# Side-chain swaps in a minibinder for a SUMO-like protein

This site on small ubiquitin-related modifier 3-like, from Rhopalosiphum, poses a mixed chemical problem. A strand edge offers backbone hydrogen bonds, while the helix beside it sets hydrophobic side chains among charges of both signs. All structures and binding outcomes here were computed, and none was measured.

Target sequence: MIFHTSKMAENKGDAHEIKITVNVLGIDNNIIQFSIKKHCHLQKLMDAYYIRSGLDEASITFQIDGKRIHGINTLQDVGIKNNDTIEVYQQQFGGGLYLNYY

Starting 94-residue binder: GRARTFLRLLRAMREADEPEGLARVVRRAYRELRRVDSAEAKAVAREFRELDRRARGMTLAEFKREVRPIMRKLVPLALAENARDGVSIIRSNQ

The two are predicted to dock like this:
Amino acid sequence: MIFHTSKMAENKGDAHEIKITVNVLGIDNNIIQFSIKKHCHLQKLMDAYYIRSGLDEASITFQIDGKRIHGINTLQDVGIKNNDTIEVYQQQFGGGLYLNYY
Amino acid sequence: GRARTFLRLLRAMREADEPEGLARVVRRAYRELRRVDSAEAKAVAREFRELDRRARGMTLAEFKREVRPIMRKLVPLALAENARDGVSIIRSNQ
């Protein structure tokens, strides 16, 4: 065990980046569960959600504990923990809501 | 990255308001997908190419109906590209 250096020079242990499980509760009450690294930008999780759901990024916002979260932040910046739930809300804009299912 | 490129292609296909505009997006999708080193991506690229060849004379409505099943195949390719960036879907409640 100790034979694994604490130093990052070999990077064997550093490939260990901790992934956490995050739930995304959609406006349809469906949950999509993601595995994502804590230092990853939320944009990656949001993009995966847009791709899977077919929803336009202009049509929704993401919140945790009632606070809007943004793609530029990492999960760590926001303090998202394993098994936390991110909630999706419709974004109000002129002319209505766009839903882009395939 | 490539995942965002595929996301933007999917959006452009949905939002196209003219057959010529949709054809341009379909050709762009072909060019992007043929560059992916996977048999699945190349198969989808061929479907876009074949649609582009036969789309001459289609109305926008017809063209969108024809492109939709191919777009569905692009979705998992886009998710696979996104997963290479350290995010993956474990489970859907549906």
């Amino acid at each position: 065990m100790i034979f694994h250096t604490s130093k990052m020079a070999e990077n064997k242990g550093d490939a260990h980046e901790i992934k956490i499980t995050v739930n995304v509760l959609g406006i349809d009450n469906n949950i999509i569960q993601f595995s994502i690294k804590k230092h990853c930008h939320l944009q990656k999780l949001m993009d995966a959600y847009y791709i899977r759901s077919g929803l336009d990024e202009a049509s929704i916002t993401f919140q945790i504990d009632g606070k809007r979260i943004h793609g530029i932040n990492t999960l760590q910046d926001v303090g998202i923990k394993n098994n936390d739930t991110i909630e999706v809300y419709q974004q109000q804009f002129g002319g209505g809501l766009y839903l882009n299912y395939y | 990255g490539r995942a965002r490129t595929f996301l933007r292609l999917l959006r452009a296909m949905r939002e196209a308001d003219e057959p010529e505009g949709l054809a341009r997006v379909v050709r762009r999708a072909y060019r992007e997908l043929r560059r992916v080193d996977s048999a699945e991506a190349k198969a989808v690229a061929r479907e876009f190419r074949e649609l582009d060849r036969r789309a001459r004379g289609m109305t926008l409505a017809e063209f969108k109906r024809e492109v939709r099943p191919i777009m569905r195949k692009l979705v998992p390719l886009a998710l696979a590209e996104n997963a290479r960036d350290g995010v993956s879907i474990i489970r859907s409640n549906q």

The starting binder paired its C-terminal strand with the target's strand edge and laid its first and fourth helices against the neighbouring surface. Each variant carried one swap in the binder and was compared with its parent, the best design up to that point.

1. Swapping arginine 4 to valine sent computed binding far down. Arg4, in the first helix, had formed salt bridges with target Asp47 and Glu57, and the variant had no reliable bound model. A short, neutral valine cannot pair with either acid, which probably explains the loss.

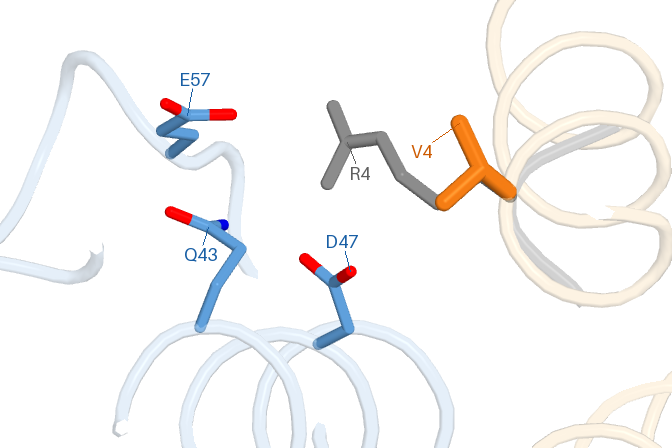
Arginine 4 to valine is shown by target Gln43, Asp47 and Glu57, with the old side chain gray, the new one orange and the target's residues blue. Here and below, any dashes link polar atoms that lie close in one sampled model; the description keeps to bonds found in a majority of the models.

2. Valine 75 to serine, in the fourth helix, scored below the parent. Both side chains only grazed target Ile51, so the contacts do not explain the drop. A polar serine may have suited the local packing less well.

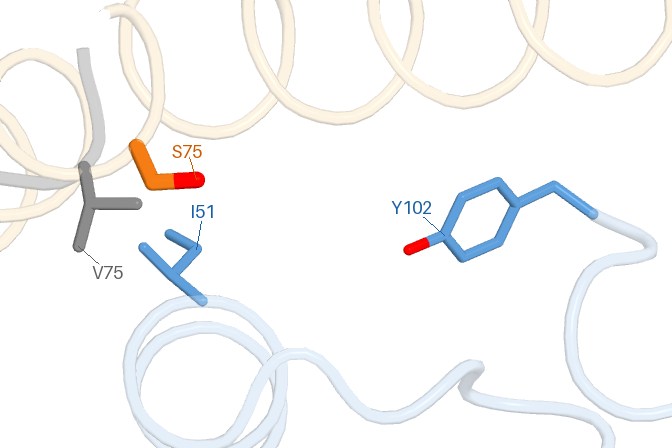
Valine 75 to serine is shown with target Ile51 and Tyr102.

3. Isoleucine 89 to tryptophan came out far behind in the prediction. From the binder's strand, Ile89 had nestled against target Ile32, Phe34 and Arg52, between strand and helix. The variant could not be placed with confidence, suggesting that the indole was too bulky for this groove.

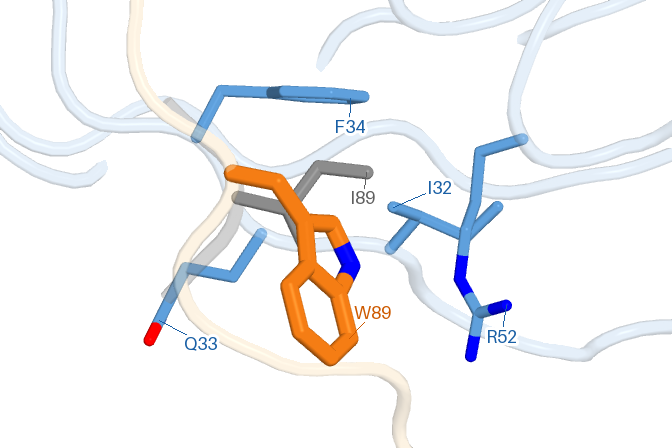
Isoleucine 89 to tryptophan appears beside target Ile32, Phe34 and Arg52.

4. Serine 88 to glutamate scored about level with the parent and was not kept. This strand position retained its backbone hydrogen bond with target Ser35 and added a salt bridge to target Lys19. Exposed ion pairs often barely repay the cost of displacing water, as may have happened here.

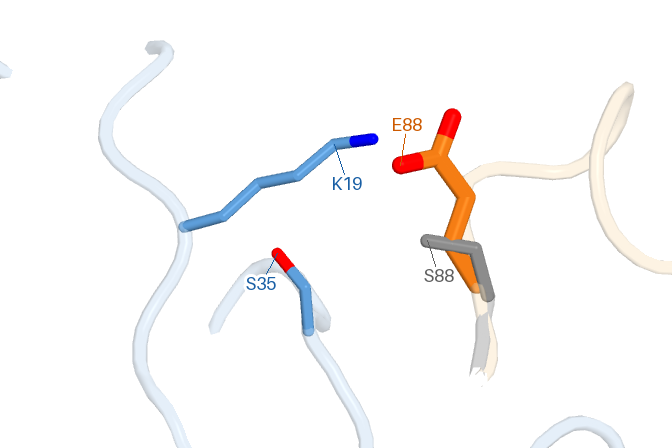
Serine 88 to glutamate is drawn with target Lys19 and Ser35.

5. Isoleucine 90 to lysine was inferior by the score. Ile90 had made a backbone hydrogen bond with target Gln33 and lain across Gln33, Phe34 and Ser35 on that strand. The lysine variant's placement was uncertain, and a flexible, charged chain probably covered this surface less well.

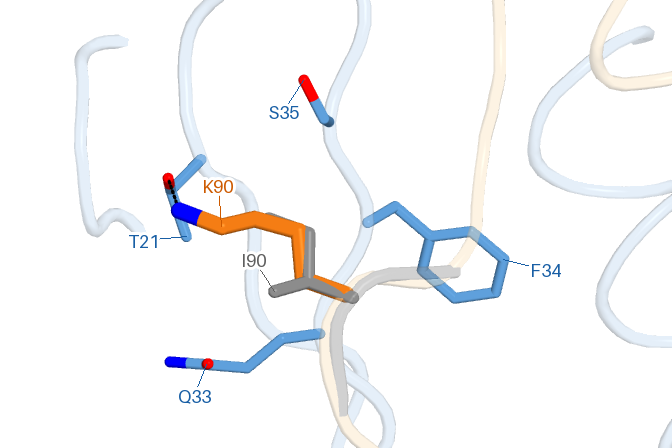
Isoleucine 90 to lysine is shown by target Gln33, Phe34 and Ser35.

6. Swapping isoleucine 90 to leucine left computed binding essentially unchanged, and the parent stayed. Leu90 preserved both the backbone bond and the packing along the target strand. The position apparently tolerated different branching in an aliphatic side chain of the same size.

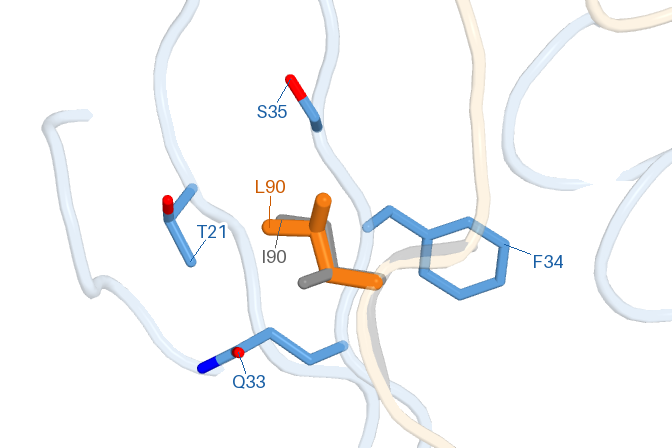
Isoleucine 90 to leucine is shown by target Gln33, Phe34 and Ser35.

7. Isoleucine 89 to alanine scored far below the parent. No dependable complex emerged, and a methyl group could hardly replace the packing against target Ile32, Phe34 and Arg52. Together with the tryptophan result, this suggested that the groove must be filled without being crowded.

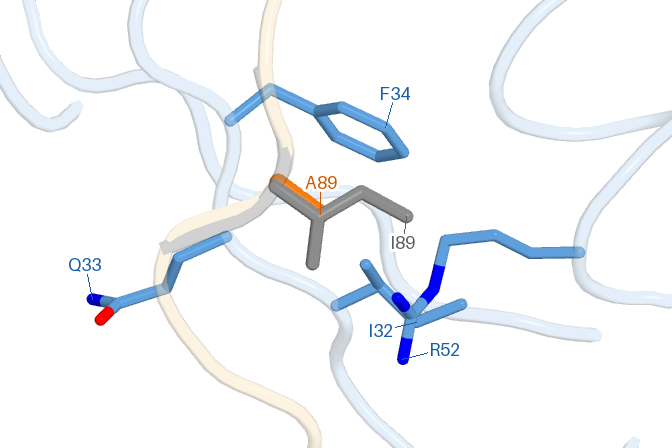
Isoleucine 89 to alanine appears beside target Ile32, Phe34 and Arg52.

8. Computed binding went down on swapping leucine 7 to glutamine. Leu7, in the first helix, had rested on target Tyr50 and Ile51. Gln7 kept Ile51 but exchanged Tyr50 for target Asp47, and binder Arg4 lost its salt bridge to target Glu57. A polar amide was probably a poorer cover for this hydrophobic patch.

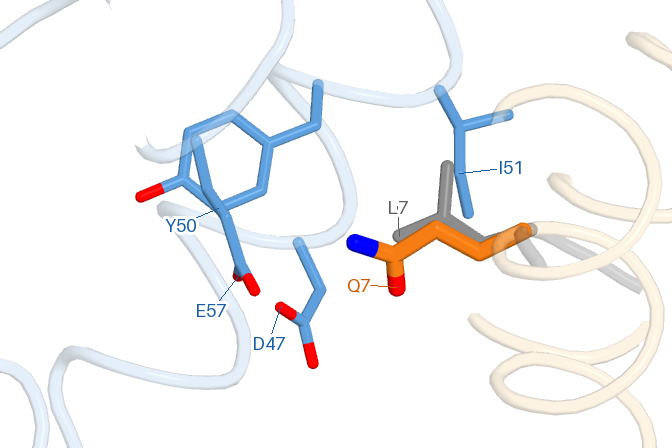
Leucine 7 to glutamine is drawn with target Asp47, Tyr50, Ile51 and Glu57.

9. Isoleucine 90 to methionine came out behind in the prediction. Met90 kept the old contacts and also reached target Thr21, so lost contacts cannot account for the result. Since leucine was tolerated and lysine was not, the cost of ordering a long, flexible chain is one possible reason.

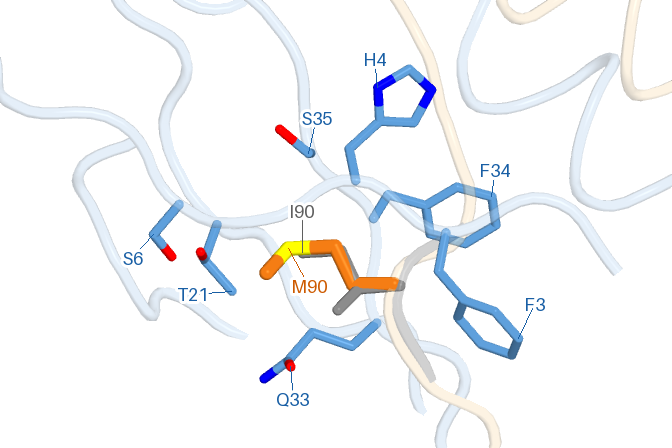
Isoleucine 90 to methionine is shown with target residues including Thr21, Gln33, Phe34 and Ser35.

10. Aspartate 85 to glutamine was far inferior by the score. Asp85, late in the fourth helix, had leaned on target Lys44 and formed a salt bridge with it. The variant gave no trustworthy arrangement, possibly because glutamine both removed the charge and lengthened the side chain.

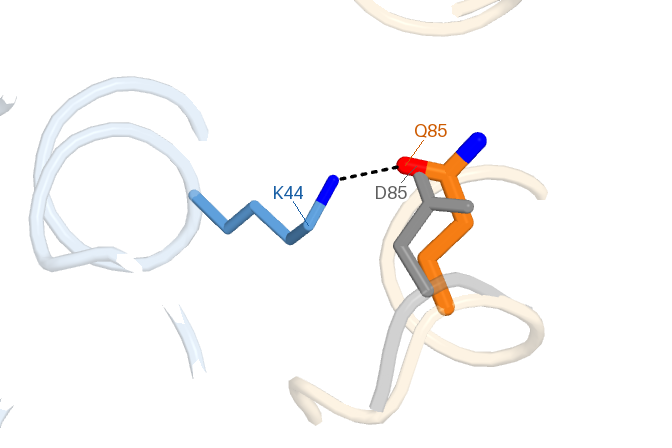
Aspartate 85 to glutamine appears next to target Lys44.

11. Swapping isoleucine 89 to proline drove computed binding sharply down. The model no longer settled on a bound position. Besides lacking isoleucine's reach toward target Ile32, Phe34 and Arg52, proline constrains the backbone and may have distorted the pairing strand.

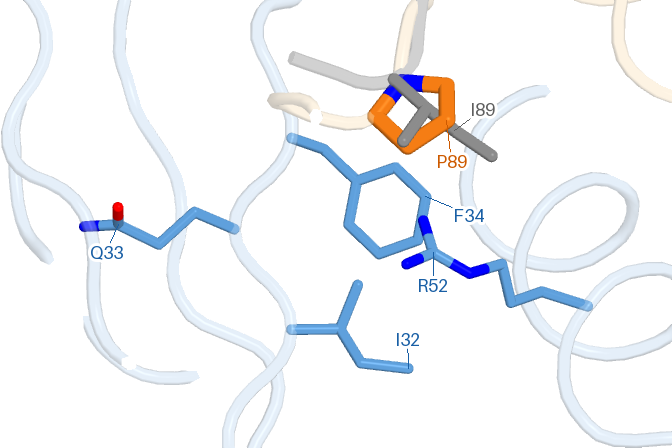
Isoleucine 89 to proline appears beside target Ile32, Phe34 and Arg52.

12. Valine 87 to leucine scored below the parent. Val87, early in the strand, had fitted against target Ile36 and Lys44, whereas the contacts of Leu87 could not be assigned reliably. Leucine is larger and favors strands less than valine does, and either difference could have mattered.

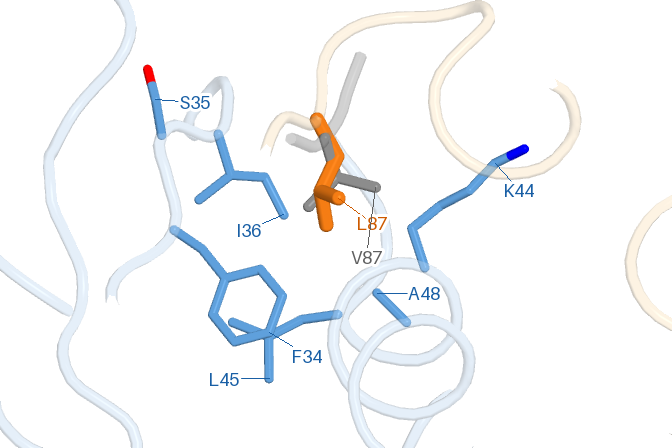
Valine 87 to leucine is drawn with target residues including Phe34, Ile36 and Lys44.

13. Alanine 78 to serine fell behind the parent in the prediction. Both residues met target Ile51 from the fourth helix, so the contacts alone give no reason. A hydroxyl beside that nonpolar side chain, or serine's weaker preference for helices, may have been responsible.

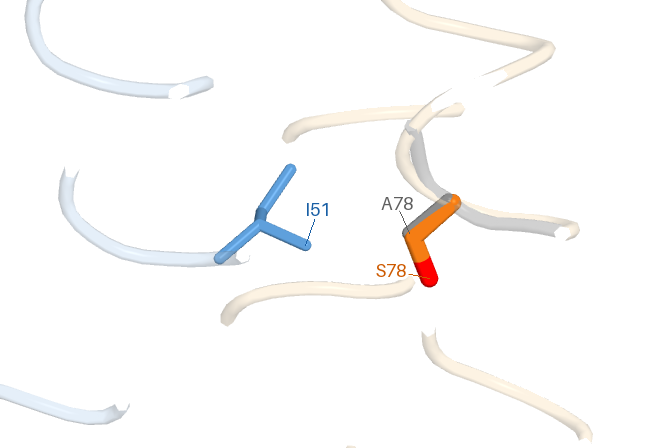
Alanine 78 to serine is shown next to target Ile51.

14. Leucine 10 to tryptophan scored far below the parent. Leu10, in the first helix, had no consistent contact with the target, and the variant yielded no convincing complex. The large ring may have disturbed the binder's own helix packing, though the contacts cannot establish this.

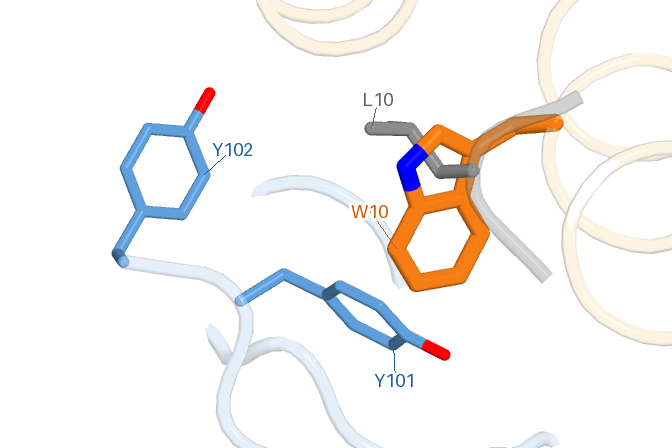
Leucine 10 to tryptophan is drawn with target Tyr101 and Tyr102.

15. Computed binding went down steeply with leucine 79 to phenylalanine. Leu79 had pressed from the fourth helix onto target Ala48 and Ile51, and the variant's binding geometry was unresolved. A rigid aromatic ring probably fitted poorly between the two helices.

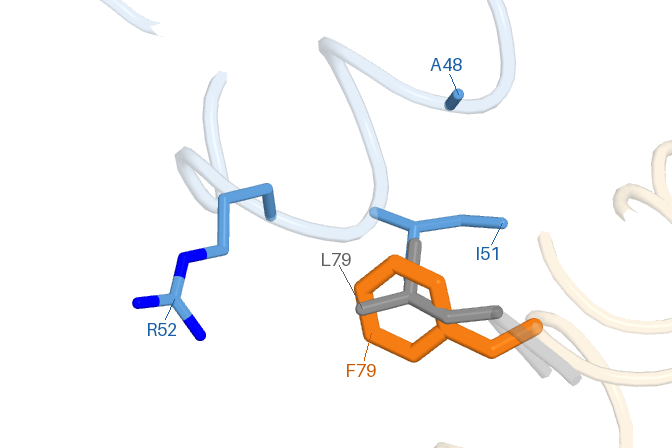
Leucine 79 to phenylalanine appears by target Ala48, Ile51 and Arg52.

16. Arginine 14 to leucine came out ahead in the prediction and became the parent. Arg14, in the first helix, had only brushed target Gly54, whereas Leu14 lay against Leu99 and Asn100 in the target's C-terminal tail. Binder Leu10 and Met71 now met target Tyr101, and binder Arg68 hydrogen-bonded to the backbone of Asn100, although binder Leu79 lost contact with target Ala48. Replacing a charge with a hydrocarbon seems to have given the tail a place to settle.

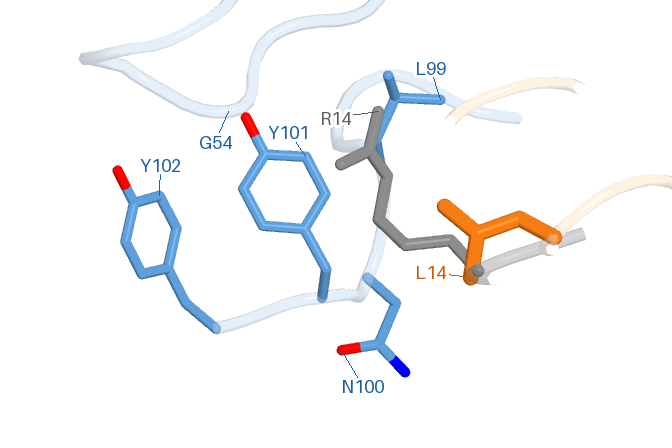
Arginine 14 to leucine is shown with target Gly54, Leu99, Asn100, Tyr101 and Tyr102.

17. Arginine 4 to glutamate, made in the Leu14 parent, was far inferior by the score. Arg4 had contacted target Gln43 and paired with target Asp47 and Glu57, and the variant had no credible bound model. Glutamate would be expected to repel those acids, but the large drop with neutral valine suggested that losing arginine was costly in itself.

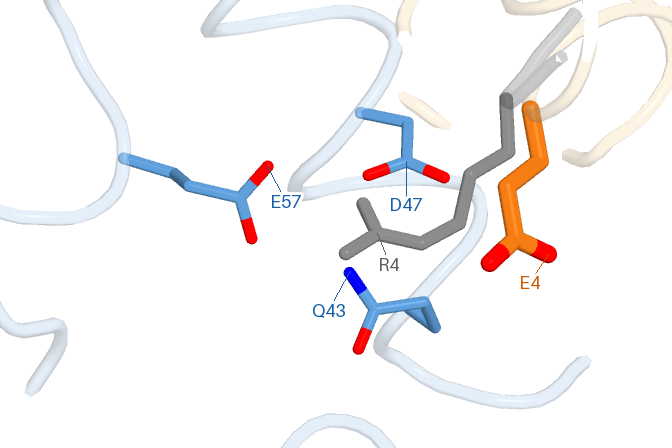
Arginine 4 to glutamate is laid onto the parent's pose beside target Gln43, Asp47 and Glu57.

18. Asparagine 82 to alanine scored far above the Leu14 parent and was kept. Asn82, in the fourth helix, had sat against target Ala48, which Ala82 only skimmed. Elsewhere, binder Leu14 and Arg72 gained contact with target Tyr101. Removing an amide from a nonpolar surface may have let the helices seat better, and alanine's preference for helices could also have helped.

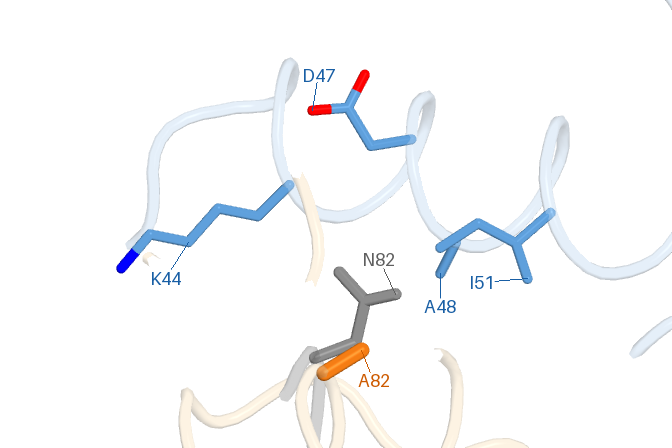
Asparagine 82 to alanine is drawn with target Lys44, Asp47, Ala48 and Ile51.

The best design combined arginine 14 to leucine with asparagine 82 to alanine. It came out far ahead of the start in the prediction, with a confidently modelled interface.

Final sequence: GRARTFLRLLRAMLEADEPEGLARVVRRAYRELRRVDSAEAKAVAREFRELDRRARGMTLAEFKREVRPIMRKLVPLALAEAARDGVSIIRSNQ

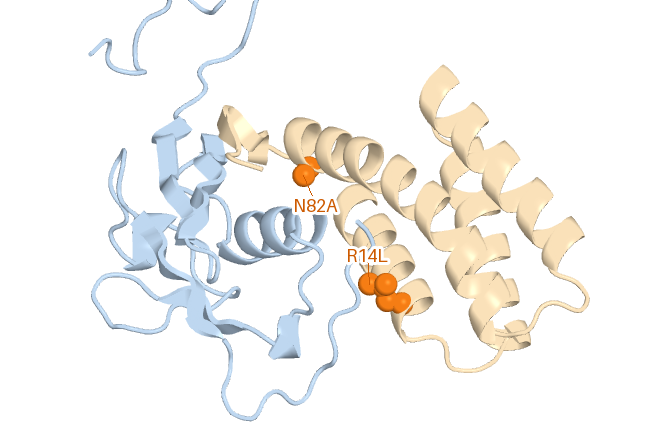
The whole final complex has the target in pale blue, the binder in pale orange and the side chains changed from the start as orange spheres.

The predictions favor a binder whose strand pairs with the target's Ile31 to Ser35 edge and carries closely fitted aliphatic side chains. On the binder, that means valine at 87, isoleucine at 89, and isoleucine or leucine at 90. Against the target helix, they favor nonpolar binder residues of modest size: leucine at 7 and 79, and alanine at 78 and 82.

At the margins, they favor binder Arg4 facing target Asp47 and binder Asp85 facing target Lys44, although the latter pair touched without a salt bridge in the final model. For the target's tail, they favor a hydrophobic bed of binder Leu10, Leu14, Met71 and Val75 around target Tyr101, with binder Arg68 and Arg72 hydrogen-bonding to the tail's backbone. The predictions argue against bulky aromatics at binder positions 10, 79 and 89, alanine or proline at 89, long flexible chains at 90, polar groups at 7, 75, 78 and 82, and giving up the charge at 4 or 85.